# A nanobody against archaeal ribosomal protein eL31

A phenylalanine on a β-strand, with acidic loops for neighbours, marks this site on eL31, a protein of the archaeal large ribosomal subunit. The binder is a nanobody, whose framework carries three loops, CDR1, CDR2 and CDR3.

Target sequence: MADDELQLERIYTIPLRKLYRVPRTRRAPVAMRIVEDFLVRHMKPERDGVAVRTAAEARKGKSEERALFIDPPVNEAIWARGIEKPPSRIRVRALKFEDGSVVVHLAE

Starting nanobody: QLQLVESGGGLVQAGGSMRLSCAASGTISHYIMGWHRQAPGKQRELVAKIRLVRIKYDDSVKGRFTISRDNTKNTVYLQMNSLKVEDTAVYYCAARDLSSREWAYWGQGTQVTVSS

The two are predicted to dock like this:
Amino acid sequence: MADDELQLERIYTIPLRKLYRVPRTRRAPVAMRIVEDFLVRHMKPERDGVAVRTAAEARKGKSEERALFIDPPVNEAIWARGIEKPPSRIRVRALKFEDGSVVVHLAE
Amino acid sequence: QLQLVESGGGLVQAGGSMRLSCAASGTISHYIMGWHRQAPGKQRELVAKIRLVRIKYDDSVKGRFTISRDNTKNTVYLQMNSLKVEDTAVYYCAARDLSSREWAYWGQGTQVTVSS
């Protein structure tokens, strides 16, 4: 049992400026969706060897079982100043494993 | 730095059971946790590993050993059932950062001796 589980590591700075046109009460939830859509598009997470096509598909299952697992500090950073004031960009480290799953940490 | 301390080893009769524990000094959810063993005169081998809910076992222990974790106690367990004399070894808990290919943190080991 000598497999190397990590296949791919990427650091992204994900712009969130398009939120200027989103109603204030929707900004933090929409920011999270932007991050999820970005990571599905760029990391191509898989479930049982089949790529998921949407953030909704990536979220199926319990949190740790998901094809795309976003670490809580990412969400906390988006919500840190309340629903109306997400950051203009967020920097993340995305790790793709042999089983196709993707784990995403807040980057510094 | 993550510190790991194993406990639970000892002497057990063949066919018996034993549970090993590995207490970590910090949060383990961001690590790949593994149990390794080293029998006298043999190379250290990985017997079980866990990342989130993903678990893998060496073929020699599959069906007999169960790895699990408790994130609230920062503890990893190895339940060993149907023990055989060939399972006699020093068992080590180890951790590997998700972004690393090497086991960076090791416990001091706990002796498991299976008598016939």
């Amino acid at each position: 049992m000598a497999d190397d589980e990590l296949q791919l590591e990427r650091i992204y700075t994900i712009p969130l400026r398009k939120l200027y046109r989103v109603p204030r009460t929707r900004r933090a939830p929409v920011a999270m969706r932007i991050v999820e859509d970005f990571l599905v598009r760029h990391m191509k997470p898989e479930r049982d060897g089949v790529a998921v096509r949407t953030a909704a598909e990536a979220r199926k299952g319990k949190s740790e079982e998901r094809a795309l697992f976003i670490d809580p500090p990412v969400n906390e950073a988006i919500w840190a100043r309340g629903i109306e004031k997400p950051p203009s960009r967020i920097r993340v480290r995305a790790l793709k494993f042999e089983d196709g799953s993707v784990v995403v940490h807040l980057a510094e | 730095q993550l510190q790991l301390v194993e406990s639970g080893g000892g002497l057990v009769q063949a066919g018996g059971s034993m549970r090993l524990s590995c207490a970590a000094s910090g949060t383990i959810s961001h690590y790949i946790m593994g149990w390794h063993r080293q029998a006298p005169g043999k190379q250290r081998e990985l017997v079980a590993k866990i990342r989130l809910v993903r678990i893998k076992y060496d073929d020699s222990v599959k069906g007999r050993f169960t790895i699990s974790r408790d994130n609230t106690k920062n503890t990893v367990y190895l339940q060993m059932n149907s023990l055989k004399v060939e399972d006699t070894a020093v068992y080590y808990c180890a951790a590997r950062d998700l972004s690393s290919r090497e086991w960076a943190y090791w416990g001091q080991g706990t002796q498991v001796t299976v008598s016939s």

All structures and outcomes here are computed, and none has been confirmed by experiment. Numbering runs sequentially along each chain and follows no antibody scheme. Each candidate carries one or two replacements in the binder and is compared with the parent, the best design so far.

## The target's acidic N-terminus and the edge of CDR1

The first candidate carries Lys56→Leu in CDR2, where the lysine forms a salt bridge with target Asp3. It seems from the prediction that this variant binds less strongly than the parent. It has no reliable placement on the target, so its contacts cannot be read. Leucine cannot pair with a carboxylate, which may matter beside a stretch as acidic as the target's Asp3, Asp4 and Glu5.

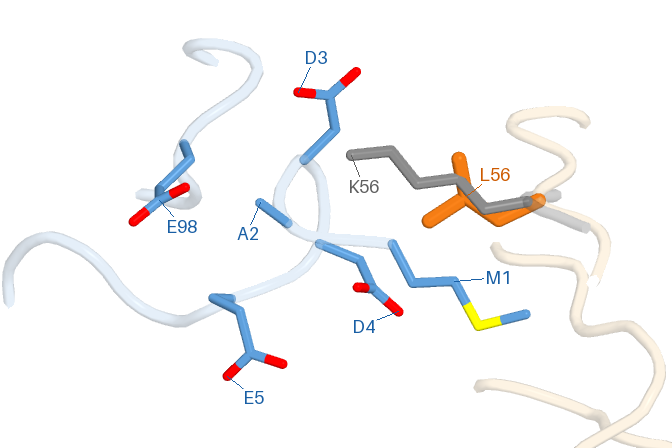
Lys56→Leu beside target Met1 through Glu5 and Glu98, with the old side chain gray, the new one orange and target residues blue. These views use one predicted model apiece and draw its polar contacts as dashes; the text counts only contacts that most of the models share.

Ser29→Thr changes a CDR1 serine that makes no lasting contact with the target. With this replacement, the binder's predicted hold is about unchanged, and the parent stays. The threonine only grazes target Glu64, apparently too lightly to matter.

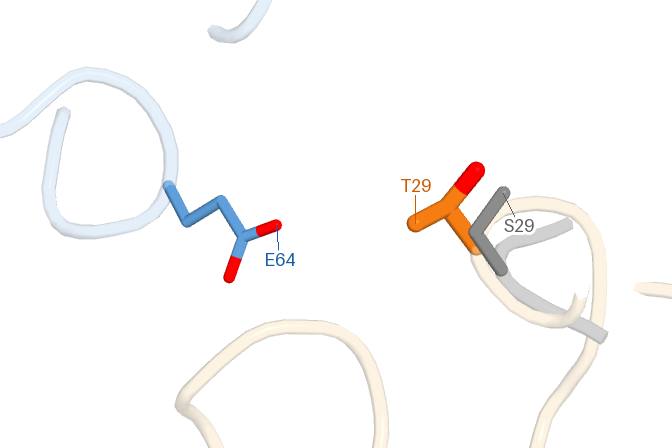
Ser29→Thr beside target Glu64.

## The strand surface and the neighbouring N-terminal loop

The next candidate combines Leu98→Met and Ser99→Tyr in CDR3. The leucine rests against target Leu95, Phe97 and His105, while the serine brushes target Leu6, Glu9 and Leu95. Here is what the pair does to this binder: it lowers predicted affinity. No dependable pose emerges. A more flexible methionine or a bulkier tyrosine could disturb the fit, but this candidate cannot separate the two.

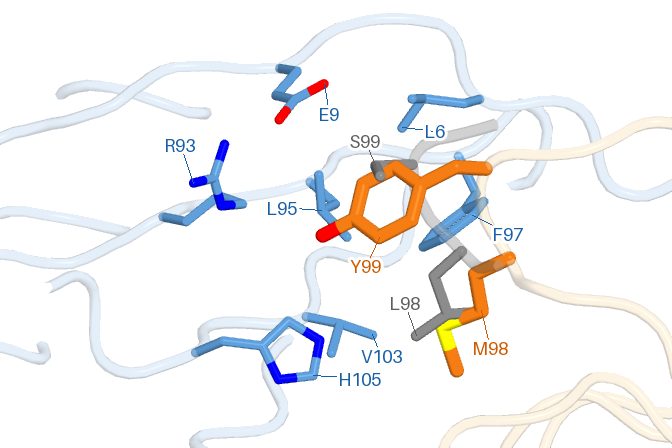
Leu98→Met and Ser99→Tyr with target Leu6, Glu9, Leu95, Phe97 and His105.

Asp58→Phe replaces a CDR2 aspartate that just reaches target Met1. The variant probably binds worse than the parent, going by the prediction. Its position on the target is uncertain, and the aspartate's faint contact does not explain the loss.

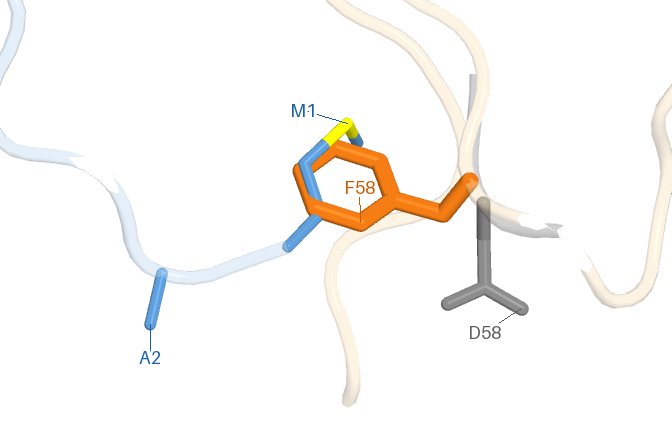
Asp58→Phe, laid onto the parent's pose, near target Met1 and Ala2.

Lys56→Arg comes together with Arg96→Asn in CDR3. The lysine pairs with target Asp3, and the arginine lightly touches target Glu5. This variant seems to bind less strongly than the parent in the prediction, and its docking is unresolved. Position 56 keeps its charge but changes shape, while position 96 loses a positive charge near an acidic loop. Either could be responsible.

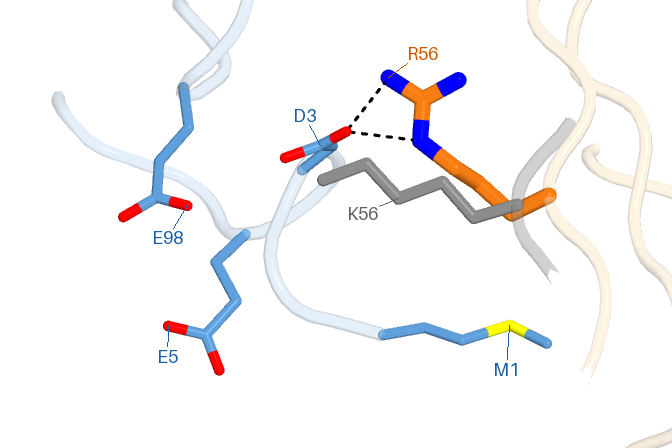
Lys56→Arg near target Met1, Asp3, Glu5 and Glu98.

Arg96→Leu changes only that CDR3 arginine at the fringe of target Glu5. With leucine there, the modelled hold on the target loosens, and no trustworthy pose remains. Both candidates that neutralize position 96 fare worse, which fits a role for its charge: electrostatic attraction can act without close packing.

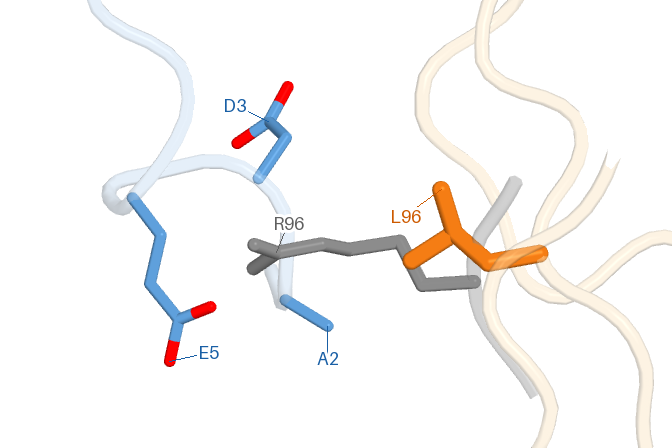
Arg96→Leu near target Ala2, Asp3 and Glu5.

Ser99→Tyr now appears alone, at the serine that skims target Leu6, Glu9 and Leu95. Its effect on this binder is to lower computed affinity. The complex is too uncertain to inspect, but the ring may be too large for this spot. Since tyrosine is unfavourable by itself, the earlier pairing tells us little about Leu98→Met.

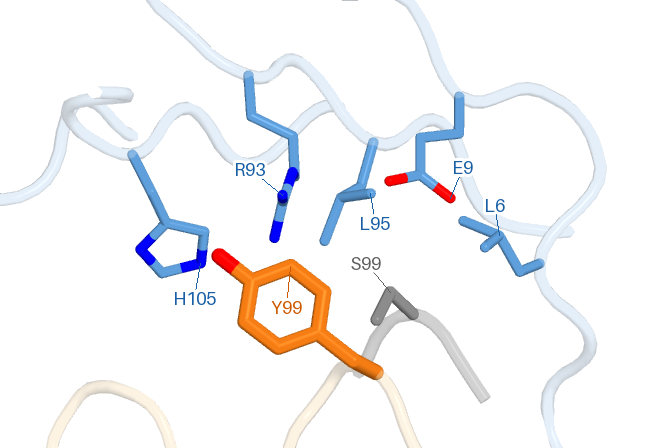
Ser99→Tyr with target Leu6, Glu9, Arg93, Leu95 and His105.

Arg51→Trp in CDR2 is paired with Leu98→Lys. The arginine lies against target Phe97, forms a salt bridge with target Asp99 and hydrogen-bonds to target Ser101. The leucine covers target Leu95, Phe97 and His105. The variant is predicted to bind worse, probably, and finds no convincing pose. Tryptophan gives up a charge pair and lysine puts charge on a largely nonpolar patch, so both are plausible causes.

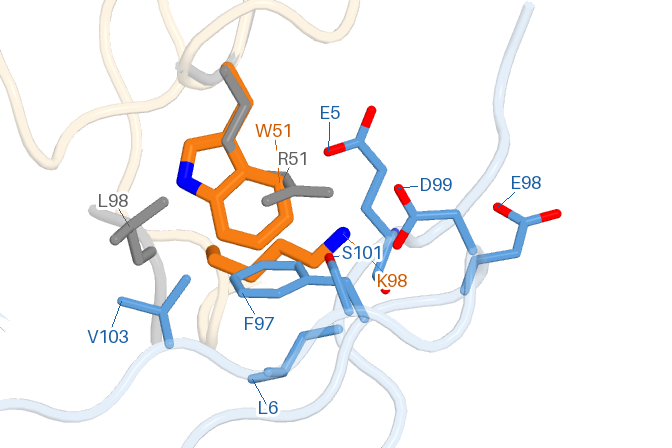
Arg51→Trp and Leu98→Lys, laid onto the parent's pose, with target Leu6, Phe97, Asp99, Ser101 and Val103.

Ile32→Phe in CDR1 arrives with Ser99→Thr in CDR3. The isoleucine has no consistent target partner, and the serine sits at the margin of target Leu6, Glu9 and Leu95. It seems that this variant, as modelled, binds more strongly than the parent, and it becomes the new parent.

Binder Phe32 now lies against target Asp4 and Phe97, and binder Thr99 against target Leu6, although binder Leu52 loses its packing with target Glu64. The aromatic ring may span a gap that isoleucine cannot, while threonine adds a methyl group without tyrosine's bulk. Neither replacement is tested alone, so the credit belongs to the pair.

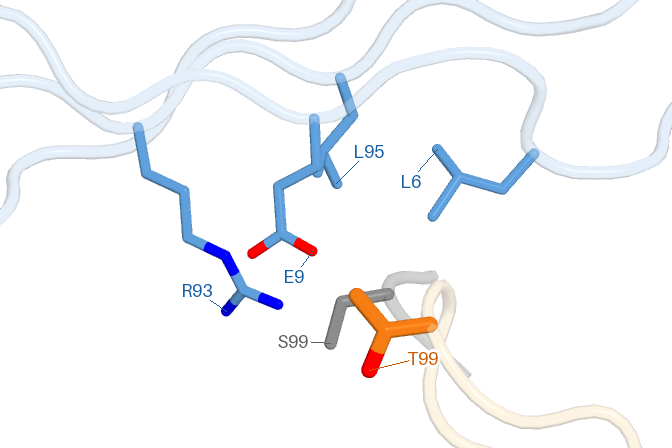
Ser99→Thr with target Leu6, Glu9, Arg93 and Leu95.

## CDR1 beside target Asp71

Ser29→Thr returns on the new parent, where the serine lightly touches target Asp71. With threonine, the binder's predicted hold tightens, and the replacement is carried forward. The contact with target Asp71 stays faint, but binder Leu52 regains its packing with target Glu64. A β-branched side chain may subtly adjust how the loops sit, though the local contact offers no explanation. The same replacement is about neutral in the starting design, so its value appears to depend on the surrounding sequence.

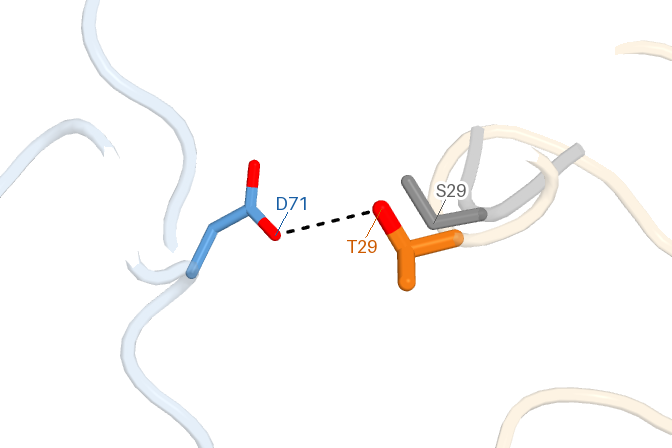
Ser29→Thr beside target Asp71.

## CDR2 and the target's helical glutamates

Val53→His replaces a CDR2 valine nestled against target Glu64 and Glu65, both in a helix. Here is what it does to the binder: it sharply lowers predicted affinity. The variant cannot be placed with confidence. Glutamate has a nonpolar stem as well as a charged tip, and a compact valine may fit against those stems where a larger, polar ring cannot.

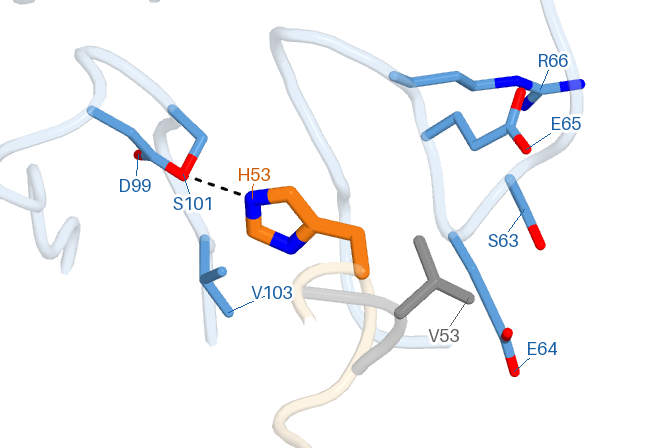
Val53→His with target Ser63, Glu64, Glu65 and Arg66.

Arg54→His alters the next residue, which hydrogen-bonds to the backbone of target Glu64, Glu65 and Arg66 and forms a salt bridge with target Asp99. By the prediction, this variant probably binds far worse, and it has no well-defined pose. Histidine is shorter and mostly uncharged at neutral pH, so it is unlikely to link those separate parts of the target as arginine does.

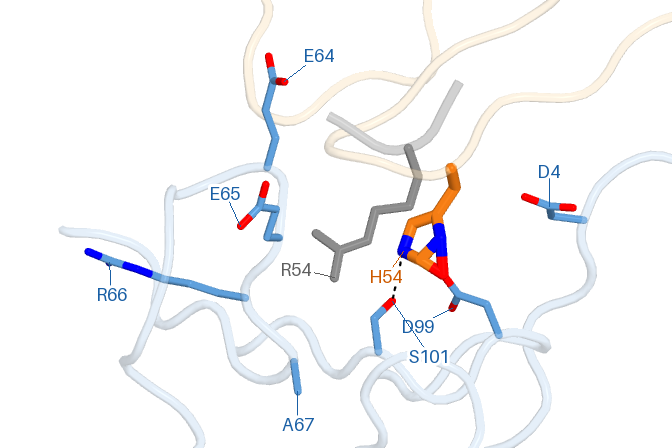
Arg54→His with target Glu64, Glu65, Arg66, Asp99 and Ser101.

Ile55→Ala trims a CDR2 side chain that has no regular contact with the target. The variant seems to bind more strongly in the computation, and it becomes the parent. Alanine makes no lasting contact either, but binder Thr29 now packs against target Phe69 and binder Lys56 against target Asp4. The benefit is presumably indirect, perhaps because a smaller side chain lets the loops settle differently.

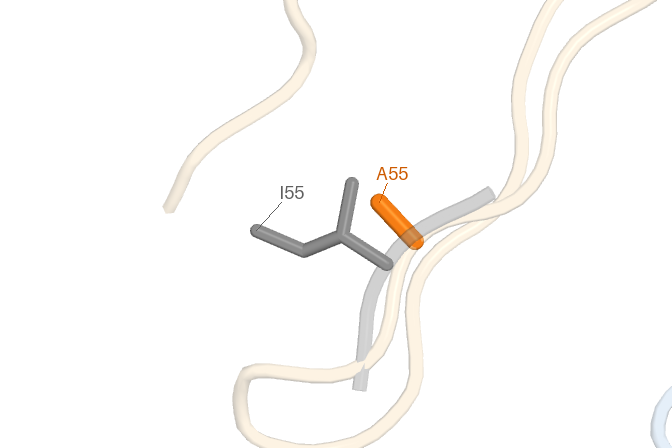
Ile55→Ala, with no target residue close enough to be drawn.

Arg54→Ile revisits the arginine, which in this parent bonds to the backbone of target Glu64 and Arg66 and pairs with target Asp99. With isoleucine, the expected hold on the target loosens greatly. The new side chain only grazes target Asp4 and Asp99. Elsewhere, target Glu64 loses its packing with binder Leu52 and its salt bridge with the binder's framework Arg69, and binder Lys56 comes away from target Ala2. Taken with the histidine result, this suggests that arginine's reach, charge and hydrogen-bond donors help seat the surrounding interface.

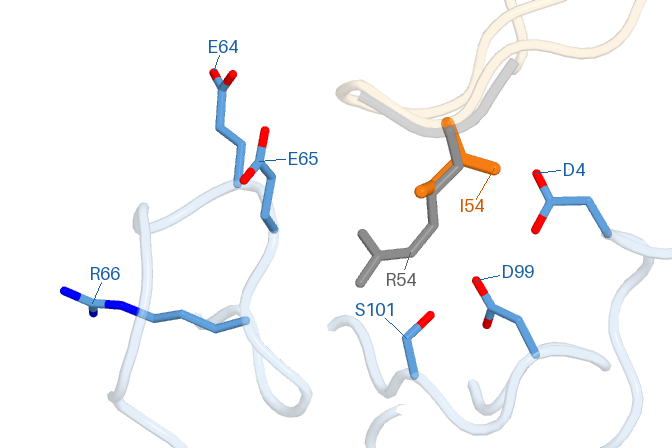
Arg54→Ile with target Asp4, Glu64, Glu65, Arg66, Asp99 and Ser101.

## Polar contacts around target Phe97 and His105

His30→Leu in CDR1 is combined with Arg51→Asn. The histidine hydrogen-bonds to target Asp71 and leans on target His105. The arginine now forms salt bridges with target Asp4 and Asp99, alongside its contacts with target Phe97 and Ser101. What the pair does to this binder is to cut predicted affinity steeply. No credible pose results, and since both replacements remove polar interactions, this candidate alone cannot apportion the loss.

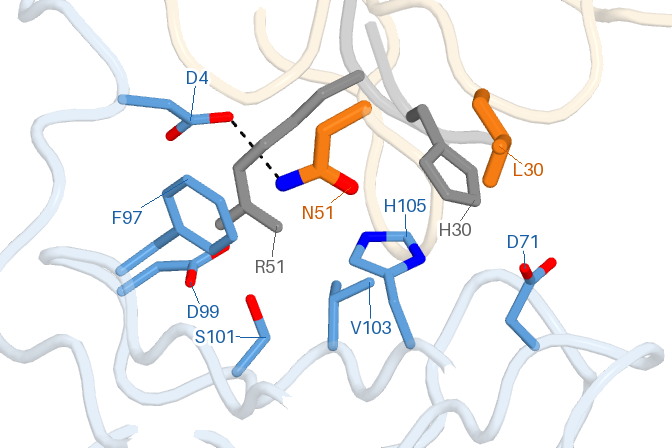
His30→Leu and Arg51→Asn with target Asp4, Asp71, Phe97, Asp99, Ser101 and His105.

Arg51→Asn alone isolates the residue that meets target Asp4, Phe97, Asp99 and Ser101. This variant probably binds far worse, according to the computation, and its placement is again unreliable. The replacement is therefore enough for a large predicted loss. Asparagine can form hydrogen bonds, but it lacks the charge to pair with the aspartates and likely the length to lie along the phenylalanine.

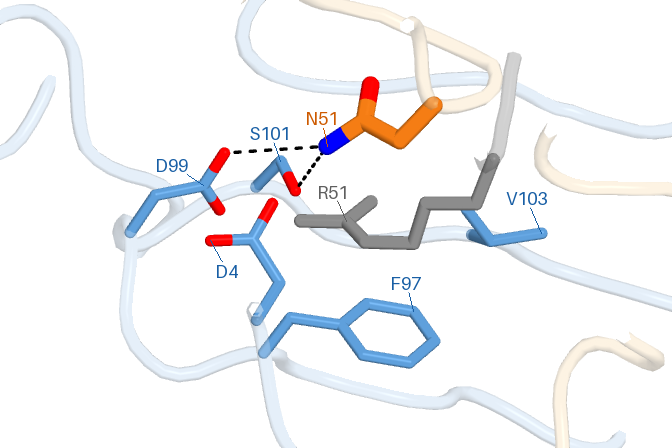
Arg51→Asn with target Asp4, Phe97, Asp99, Ser101 and Val103.

His30→Leu alone changes the partner of target Asp71 and His105. It seems that this variant binds less strongly than the parent, though the predicted loss is smaller than for Arg51→Asn. Leucine keeps the packing with target His105 but cannot hydrogen-bond to target Asp71. That missing bond is the likely cost, and a new one from binder Arg54 to target Ser101 does not appear to repay it.

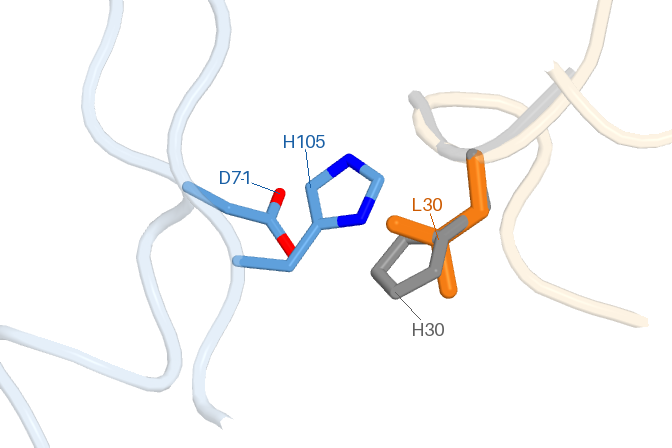
His30→Leu with target Asp71 and His105.

## The whole interface

The best design carries Ser29→Thr, Ile32→Phe, Ile55→Ala and Ser99→Thr. It is predicted to bind far better than the starting nanobody, and its interface is modelled with confidence.

Final nanobody: QLQLVESGGGLVQAGGSMRLSCAASGTITHYFMGWHRQAPGKQRELVAKIRLVRAKYDDSVKGRFTISRDNTKNTVYLQMNSLKVEDTAVYYCAARDLTSREWAYWGQGTQVTVSS

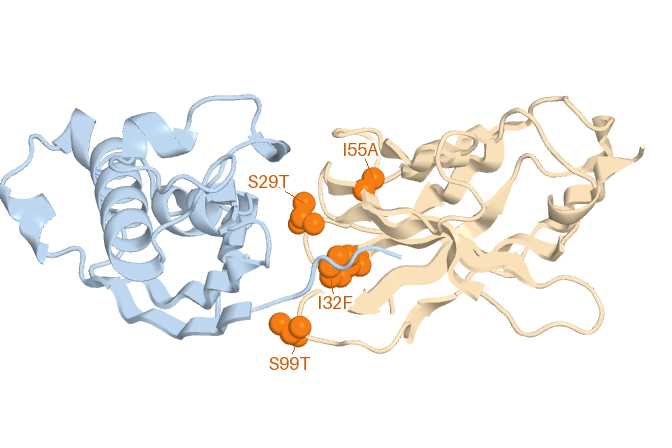
The whole final complex, with the target pale blue, the binder pale orange and the side chains that differ from the start as orange spheres.

Above all, the predictions favor long, positively charged side chains in CDR2. Binder Arg51 and Arg54 converge on target Asp99, the former also reaching target Asp4, Phe97 and Ser101, and the latter the backbone of target Glu64 and Arg66. Between them, binder Leu52 and a compact Val53 supply nonpolar packing around target Glu64. Basic residues also suit the target's N-terminus, where binder Lys49 and Arg96 pair with target Glu5 and binder Lys56 lies along target Met1, Ala2 and Asp4, though positions 49 and 52 are never varied.

At target Asp71, the predictions favor hydrogen-bonding side chains, supplied in the final design by binder Thr29 and His30. Over target Leu6, Leu95 and Phe97, they favor the packing of binder Phe32 and Thr99, introduced together, alongside Leu98. Position 55, away from the target, does better with alanine than isoleucine. The changes to avoid are shortening and neutralizing binder Arg51 or Arg54 and putting histidine at 53, followed by leucine at 30, 56 or 96, phenylalanine at 58 and tyrosine at 99.